Designing a minibinder for a DUF1311 domain-containing protein from Rhizobium lusitanum

Target sequence: MMSSLYAAAVKEVDAGKIKQQQQRWLKSLQSCTDAACVRQAYDDQIGFLMTTKGGRRVSTNLTTENTDGNEGDLSIFGPIDGLAAVSVASTFVGPGGADAGDVNADNVSGVIPLKDGHGKLSADNCSIGFDRLNAQTWRVSQSGACQFANGVTMQGIYRRQ

Starting binder: RRILLRVINFHYREDGDRPRLEAVRIRYRDDDDDVELFVMIDDDDDVDVDTNGDEVEFELDDDGILTVTVDGVTFTFDFDPETGHLRIRVSRN

Predicted complex (target, then binder):
């Protein structure tokens, strides 16, 4: 999963910066003391690689607009051997507007089992569900205490661009 | 008032005792502009900007606030290291 995303990411502009970031990430794993730390570090790095131009090019990218004041972006790479890389981010523009800085954003990413278009990304008290509704449309659901920035939710119907 | 502002993603890394912004990708569209912006910040605070715009200016200040101007549209990214949340201001000259 990561090797395929890395290969896609370094085929575009900024390959040198991406290679340096990957090397820093590899060194950061030496600070991990357990498997949970390593899993989280891998999930975070997957999200970074999926954000690059090359990573987005090899992924399925979907958006949702005007869902409870949130603008969402979902990326899915795979599945490969029953695993998918997912990255979802949402932006909430509050009543004060973007010119007053009333904009909050948050994100979550990772590698999840994806079976028949169904998967879940779980972290502590937060669960994000991913369900394919058809070839062009996915439902993202959110449950638990996700502690996203004020007004931010990942839930919604995301459509392919 | 037909404004689209979408954070496609952002990332941060540990830097000493607290996280620092490492990358952000956004899409911004209003009646006059359609901006795609990807920013990376390395360990030396060197900023790399990839955008569909022609005129680009940027500044990273001592408090870690990143300002990027693309074709007259100014984006201010204020990453909160205590929460991991990203706040954004958009202004036009």
């Amino acid at each position: 999963m990561m090797s395929s995303l890395y290969a896609a990411a370094v085929k575009e502009v900024d390959a040198g910066k991406i290679k340096q970031q990957q090397q820093r990430w590899l060194k950061s794993l030496q600070s991990c003391t357990d498997a949970a730390c390593v899993r989280q570090a891998y999930d975070d790095q997957i999200g970074f690689l999926m954000t690059t131009k090359g990573g987005r090019r090899v992924s399925t990218n979907l958006t949702t607009e005007n869902t409870d004041g949130n603008e969402g972006d979902l990326s899915i790479f795979g599945p490969i051997d029953g695993l998918a890389a997912v990255s979802v981010a949402s932006t909430f523009v509050g009543p004060g507007g973007a010119d007053a800085g009333d904009v909050n954003a948050d994100n979550v990413s990772g590698v999840i089992p994806l079976k028949d278009g169904h998967g879940k990304l779980s972290a502590d008290n937060c669960s994000i569900g991913f369900d394919r509704l058809n070839a062009q449309t996915w439902r993202v659901s959110q449950s638990g205490a996700c502690q996203f920035a004020n007004g931010v939710t990942m839930q919604g119907i995301y459509r392919r661009q | 008032r037909r404004i689209l502002l979408r954070v496609i993603n952002f990332h941060y890394r540990e830097d000493g005792d607290r996280p620092r912004l490492e990358a952000v990708r956004i899409r911004y569209r209003d009646d006059d502009d359609d901006v795609e912006l990807f920013v990376m910040i390395d360990d030396d605070d060197d900023v790399d900007v990839d955008t569909n715009g022609d005129e680009v200016e940027f500044e990273l200040d001592d408090d870690g606030i990143l300002t990027v101007t693309v074709d007259g549209v100014t984006f201010t990214f204020d990453f909160d290291p205590e929460t991991g949340h990203l706040r954004i201001r958009v202004s036009r000259n």

All structures and binding effects here come from computation, not from experiment.

1. What does D43S+I88Y do to the starting binder? D43, in a loop, forms a salt bridge with target R24, and I88, in the last strand, packs and pairs backbones with target V103. Predicted binding is about the same, so the parent stays. S43 only grazes R24, and Y88 still rests on V103 but loses the backbone pairing. Neither lost bond seems essential.

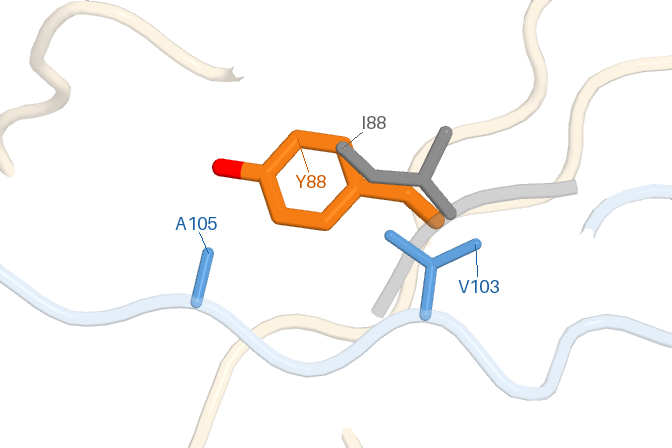
I88Y beside target V103 and A105, with the old side chain gray, the new one orange and target residues blue. Throughout, dashed lines are the polar contacts of just the one model drawn; the text follows the consensus of the predictions, so the two can differ.

2. Does the shape of a hydrophobic side chain matter? L5I alters a residue of the first strand that lies against target V103. This design is predicted to bind better and becomes the parent. I5 leans on target V93 instead. Isoleucine branches near the backbone and favors strands, which may help, since the contacts alone do not explain the gain.

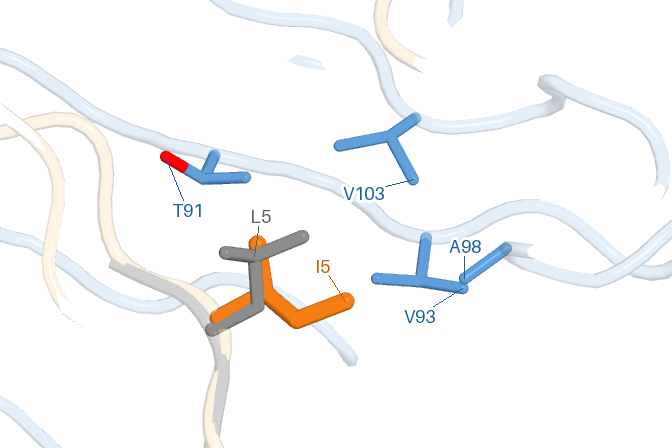
L5I among target T91, V93, A98 and V103.

3. What comes of A23P+R89A? A23, in the second strand, touches target F48, while R89, in the last, lies along target D99 and G101. The pair is predicted to bind worse and is dropped. P23 touches F48 and target T51, but A89 hardly reaches its neighbors. Proline may strain the strand, or arginine's reach may be missed.

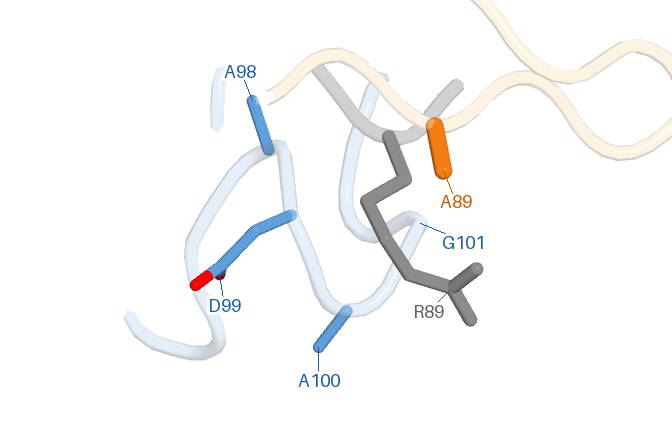
R89A near target A98, D99, A100 and G101.

4. How does R13P+E22D fare? R13, in the first strand, sits against the like charge of target R24, while E22, in the second, salt-bridges to R24 and hydrogen-bonds to target Q21. The model predicts worse binding, and the parent stands. P13 has no lasting contact, and the shorter D22 keeps R24 but loses Q21. Binder N9 and F10 also lose hydrogen bonds to target N107, so proline may be disturbing the first strand.

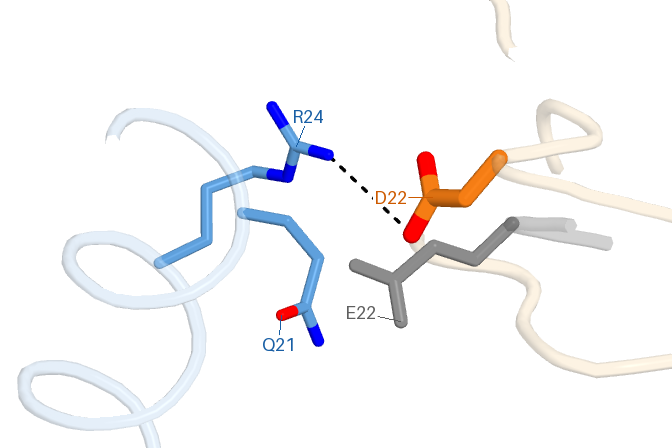
E22D with target Q21 and R24.

5. What happens with I88V, which trims a carbon from the side chain resting on target V103? Predicted binding is essentially unchanged, and the mutation is not kept. V88 touches V103 too. Taken with the earlier tyrosine, this suggests that the position tolerates a range of sizes.

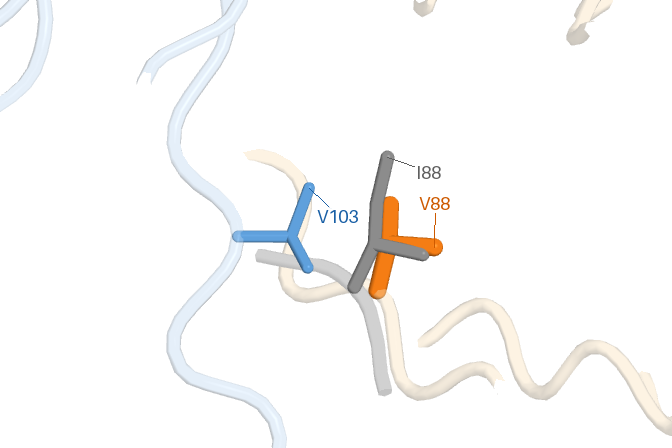
I88V next to target V103.

6. What follows from L4K+D50E? L4, in the first strand, packs against target E71, and D50, in the fourth, lies near the like charge of target D14. The design is predicted to bind about as well as the parent, which remains. K4 keeps E71 and adds a salt bridge to target E65, while E50 still faces D14. Contacts lost at binder I5 and H11 may offset the new bridge.

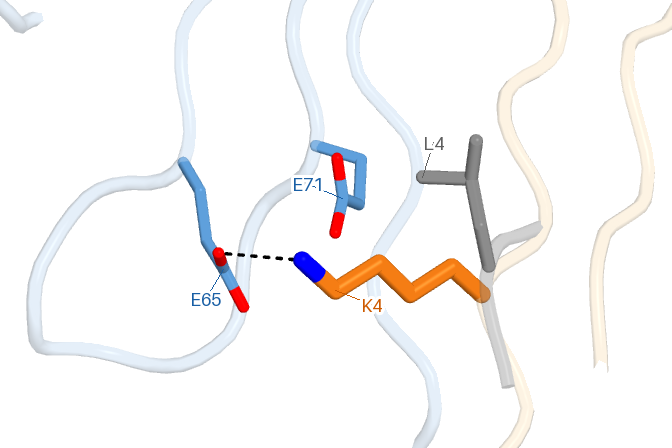
L4K with target E65 and E71.

7. Where does I5L+H85F lead? I5 touches target V93, and H85, in the last strand, touches target A149. Binding is predicted to be worse, so both mutations are discarded. L5 reaches V93 and target V103, and F85 stays on A149. The result agrees with the earlier preference for isoleucine at position 5, though losing the polar histidine could contribute.

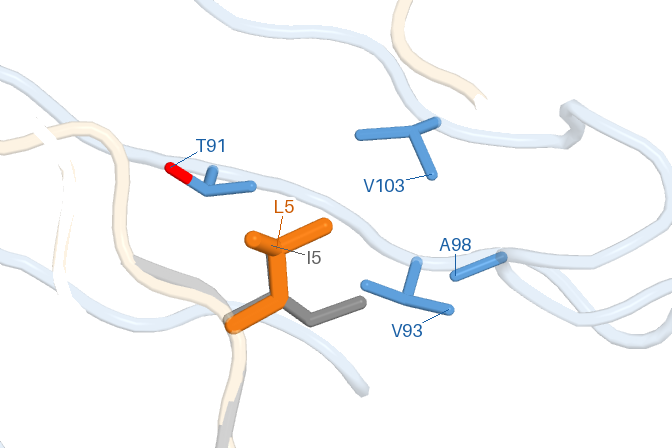
I5L among target T91, V93, A98 and V103.

8. And R89K, swapping one long, positive side chain for another beside target D99 and G101? The prediction hardly moves, and the parent keeps arginine. K89 lies against the same residues, so either side chain apparently suits this acidic loop region.

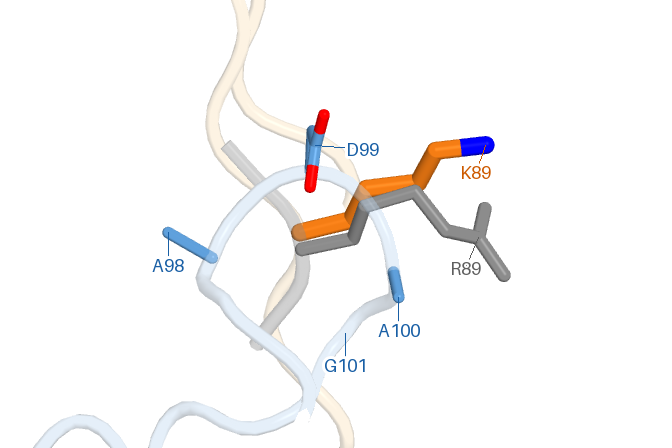
R89K near target A98, D99, A100 and G101.

9. What does F10Q+Y12K bring to the first strand? F10 hydrogen-bonds through its backbone to target N107, while Y12 has no regular partner on the target. The pair is predicted to bind better and is carried forward. Q10 keeps that bond and adds one to the backbone of target A105, while K12 makes no lasting contact. Binder H11 gains target Q21 and D44, though binder N9 loses hydrogen bonds. A flexible side chain may fit position 10 better than a ring, but neither mutation is tested alone.

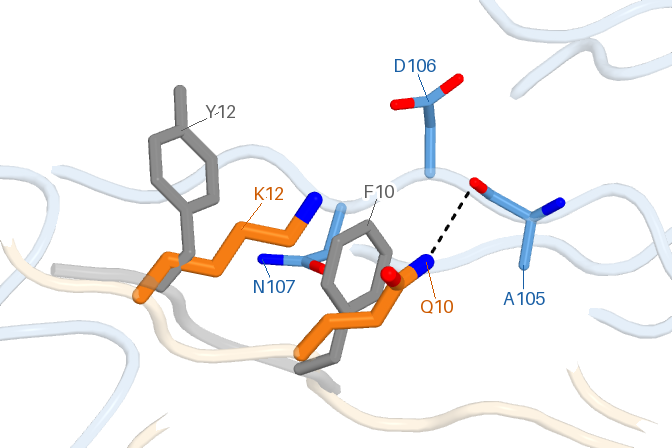
F10Q+Y12K, with target A105, D106 and N107.

10. What is the effect of F38T, replacing a third-strand ring that rests on target T52? Predicted binding stays level, and the parent is retained. T38 has no persistent contact, and the binder settles into a different position, trading contacts along its first strand. The ring seems dispensable, perhaps because those new contacts compensate.

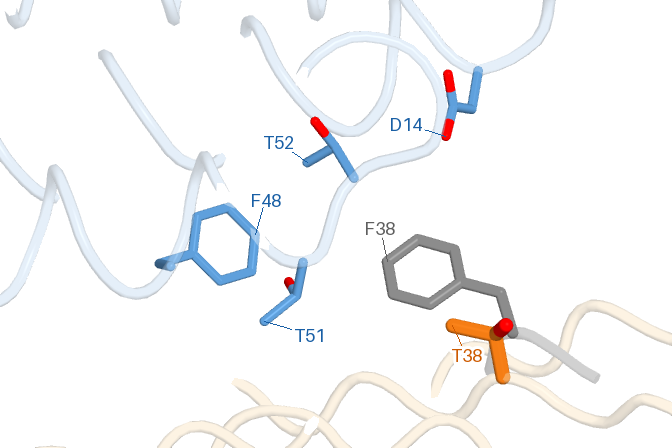
F38T with target D14, F48, T51 and T52.

11. How about Q10M+R87N? Q10 hydrogen-bonds to target A105 and N107, and R87, in the last strand, to the backbone of target A100. Better binding is predicted, making this the new parent. M10 keeps the backbone bond to N107 and lies across target A105, D106 and N107. N87 hydrogen-bonds to target N104 and the backbones of target G101 and V103. Methionine's pliable packing and asparagine's short amide both plausibly suit this stretch, and their contributions cannot be separated.

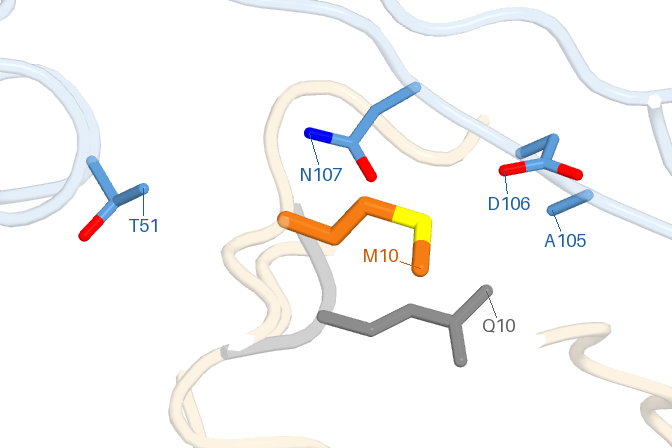
Q10M with target T51, A105, D106 and N107.

12. Do E14Q+V24L, in the first and second strands, make a difference? Neither old residue is in regular contact with the target. The design is predicted to bind much as before and is set aside. Q14 and L24 also stay clear of the target, which probably explains the small effect.

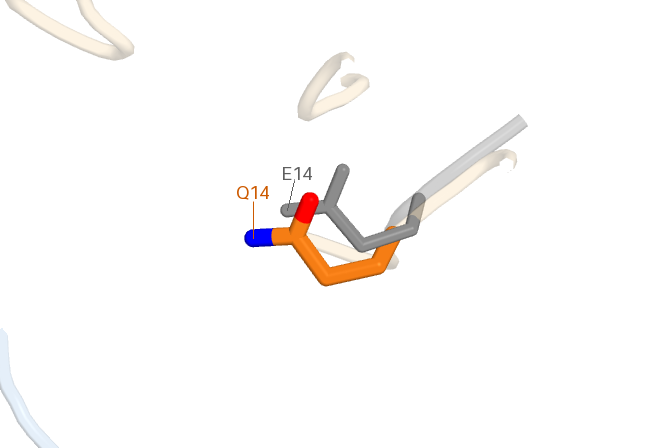
E14Q, with no target residue near enough to draw.

13. What results from M10G+A23S? M10 covers target A105 through N107, and A23 nestles against target F48 and T51. This design is predicted to bind far worse and is rejected. G10 loses its hold, including the backbone bond, S23 retains only F48, and the binder shifts. Glycine has no side chain to pack and tends to loosen strands, making it the likelier cause, though a polar serine beside F48 may add to the cost.

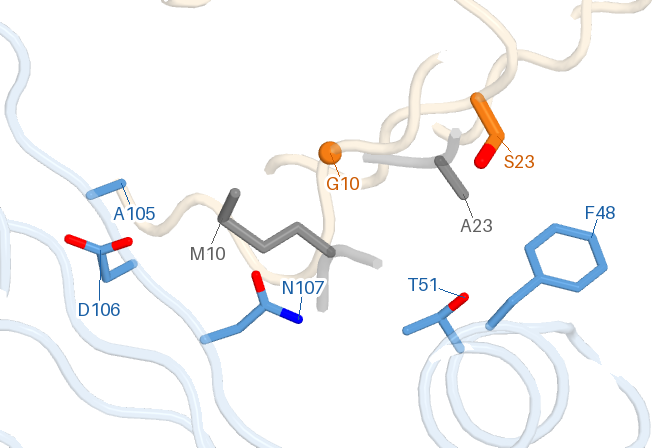
M10G+A23S with target F48, T51, A105, D106 and N107.

14. What does R6L do, at a first-strand arginine that forms salt bridges with target E71 and D73? Predicted binding is far worse, and the parent keeps R6. L6 still touches both residues, along with target G72, but cannot pair with their charges. Binder N9 and H11 lose hydrogen bonds as well. This single mutation suggests that the acidic patch needs charge pairing and that packing is no substitute.

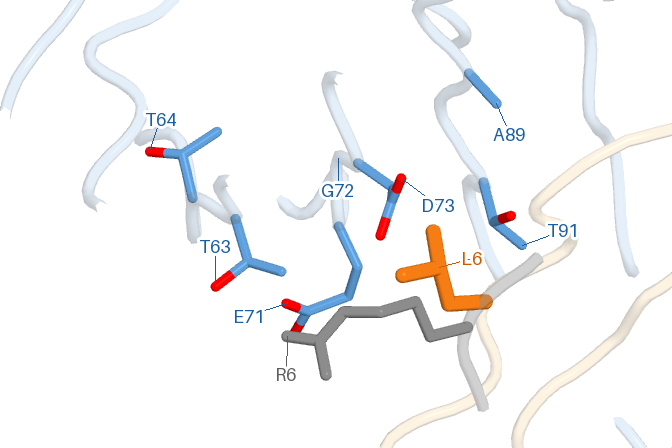
R6L facing target E71, G72 and D73.

15. What do we get from V7P+D48Y? V7, in the first strand, makes a backbone hydrogen bond to target T91 and touches target A105. D48, in the fourth, rests on target K17 near the like charge of target D14. The pair is predicted to bind worse, leaving the parent in place. Y48 packs against D14 and K17, while P7 touches target A89, S90 and T91 without the hydrogen bond. Proline lacks a backbone NH, which could explain the lost bond and outweigh any relief of repulsion at D14.

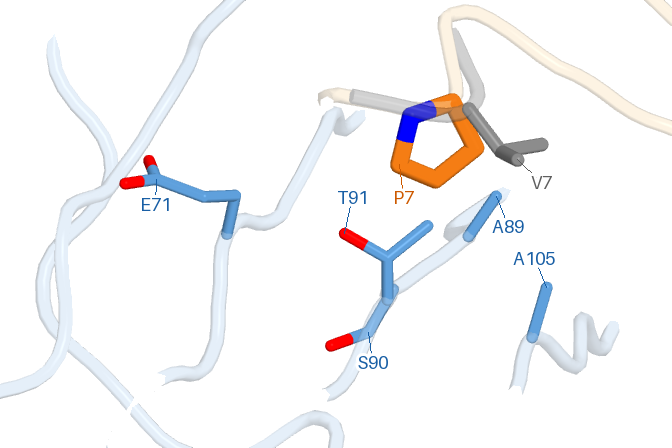
V7P near target A89, S90, T91 and A105.

The best design overall is design 11, which differs from the start by L5I+F10M+Y12K+R87N and is predicted to bind far better.

Final binder: RRILIRVINMHKREDGDRPRLEAVRIRYRDDDDDVELFVMIDDDDDVDVDTNGDEVEFELDDDGILTVTVDGVTFTFDFDPETGHLNIRVSRN

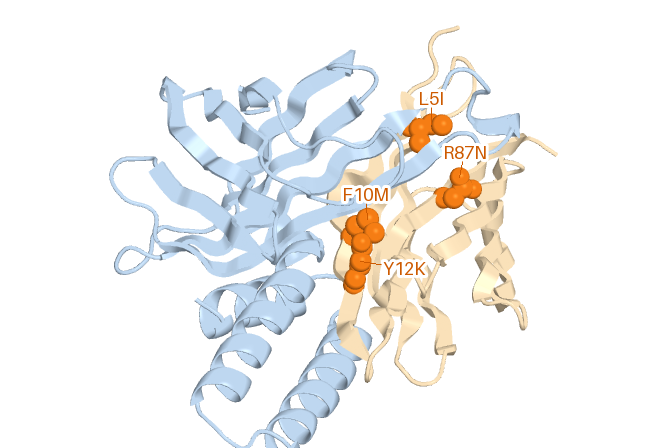
The final complex, with the target pale blue, the binder pale orange and the side chains that differ from the start as orange spheres.

What does this target want from a binder? The predictions favor an interface carried by the first and last strands. In the first, V7 and M10 make backbone hydrogen bonds to target T91 and N107. In the last, L86, I88 and V90 pair backbones with the target stretch from A98 to A105. Binder H11, A23 and M40 gather around F48 on a target helix.

Among side chains, the clearest predicted preferences are arginine at binder position 6, facing target E71 and D73, and isoleucine at position 5, in a hydrophobic spot by target V93, A98 and V103. With less certainty, because they arrive in pairs, the predictions favor methionine at 10, a hydrogen-bonding asparagine at 87, and lysine at 12, which reaches target D106 in the final model. Position 88 accepts valine and 89 accepts lysine, while 14, 24 and 38 tolerate the replacements tried.

The predictions argue against trading R6 for a hydrophobic residue. They also caution against proline or glycine in the contacting strands: every such design is predicted to bind worse, although each carries a second mutation.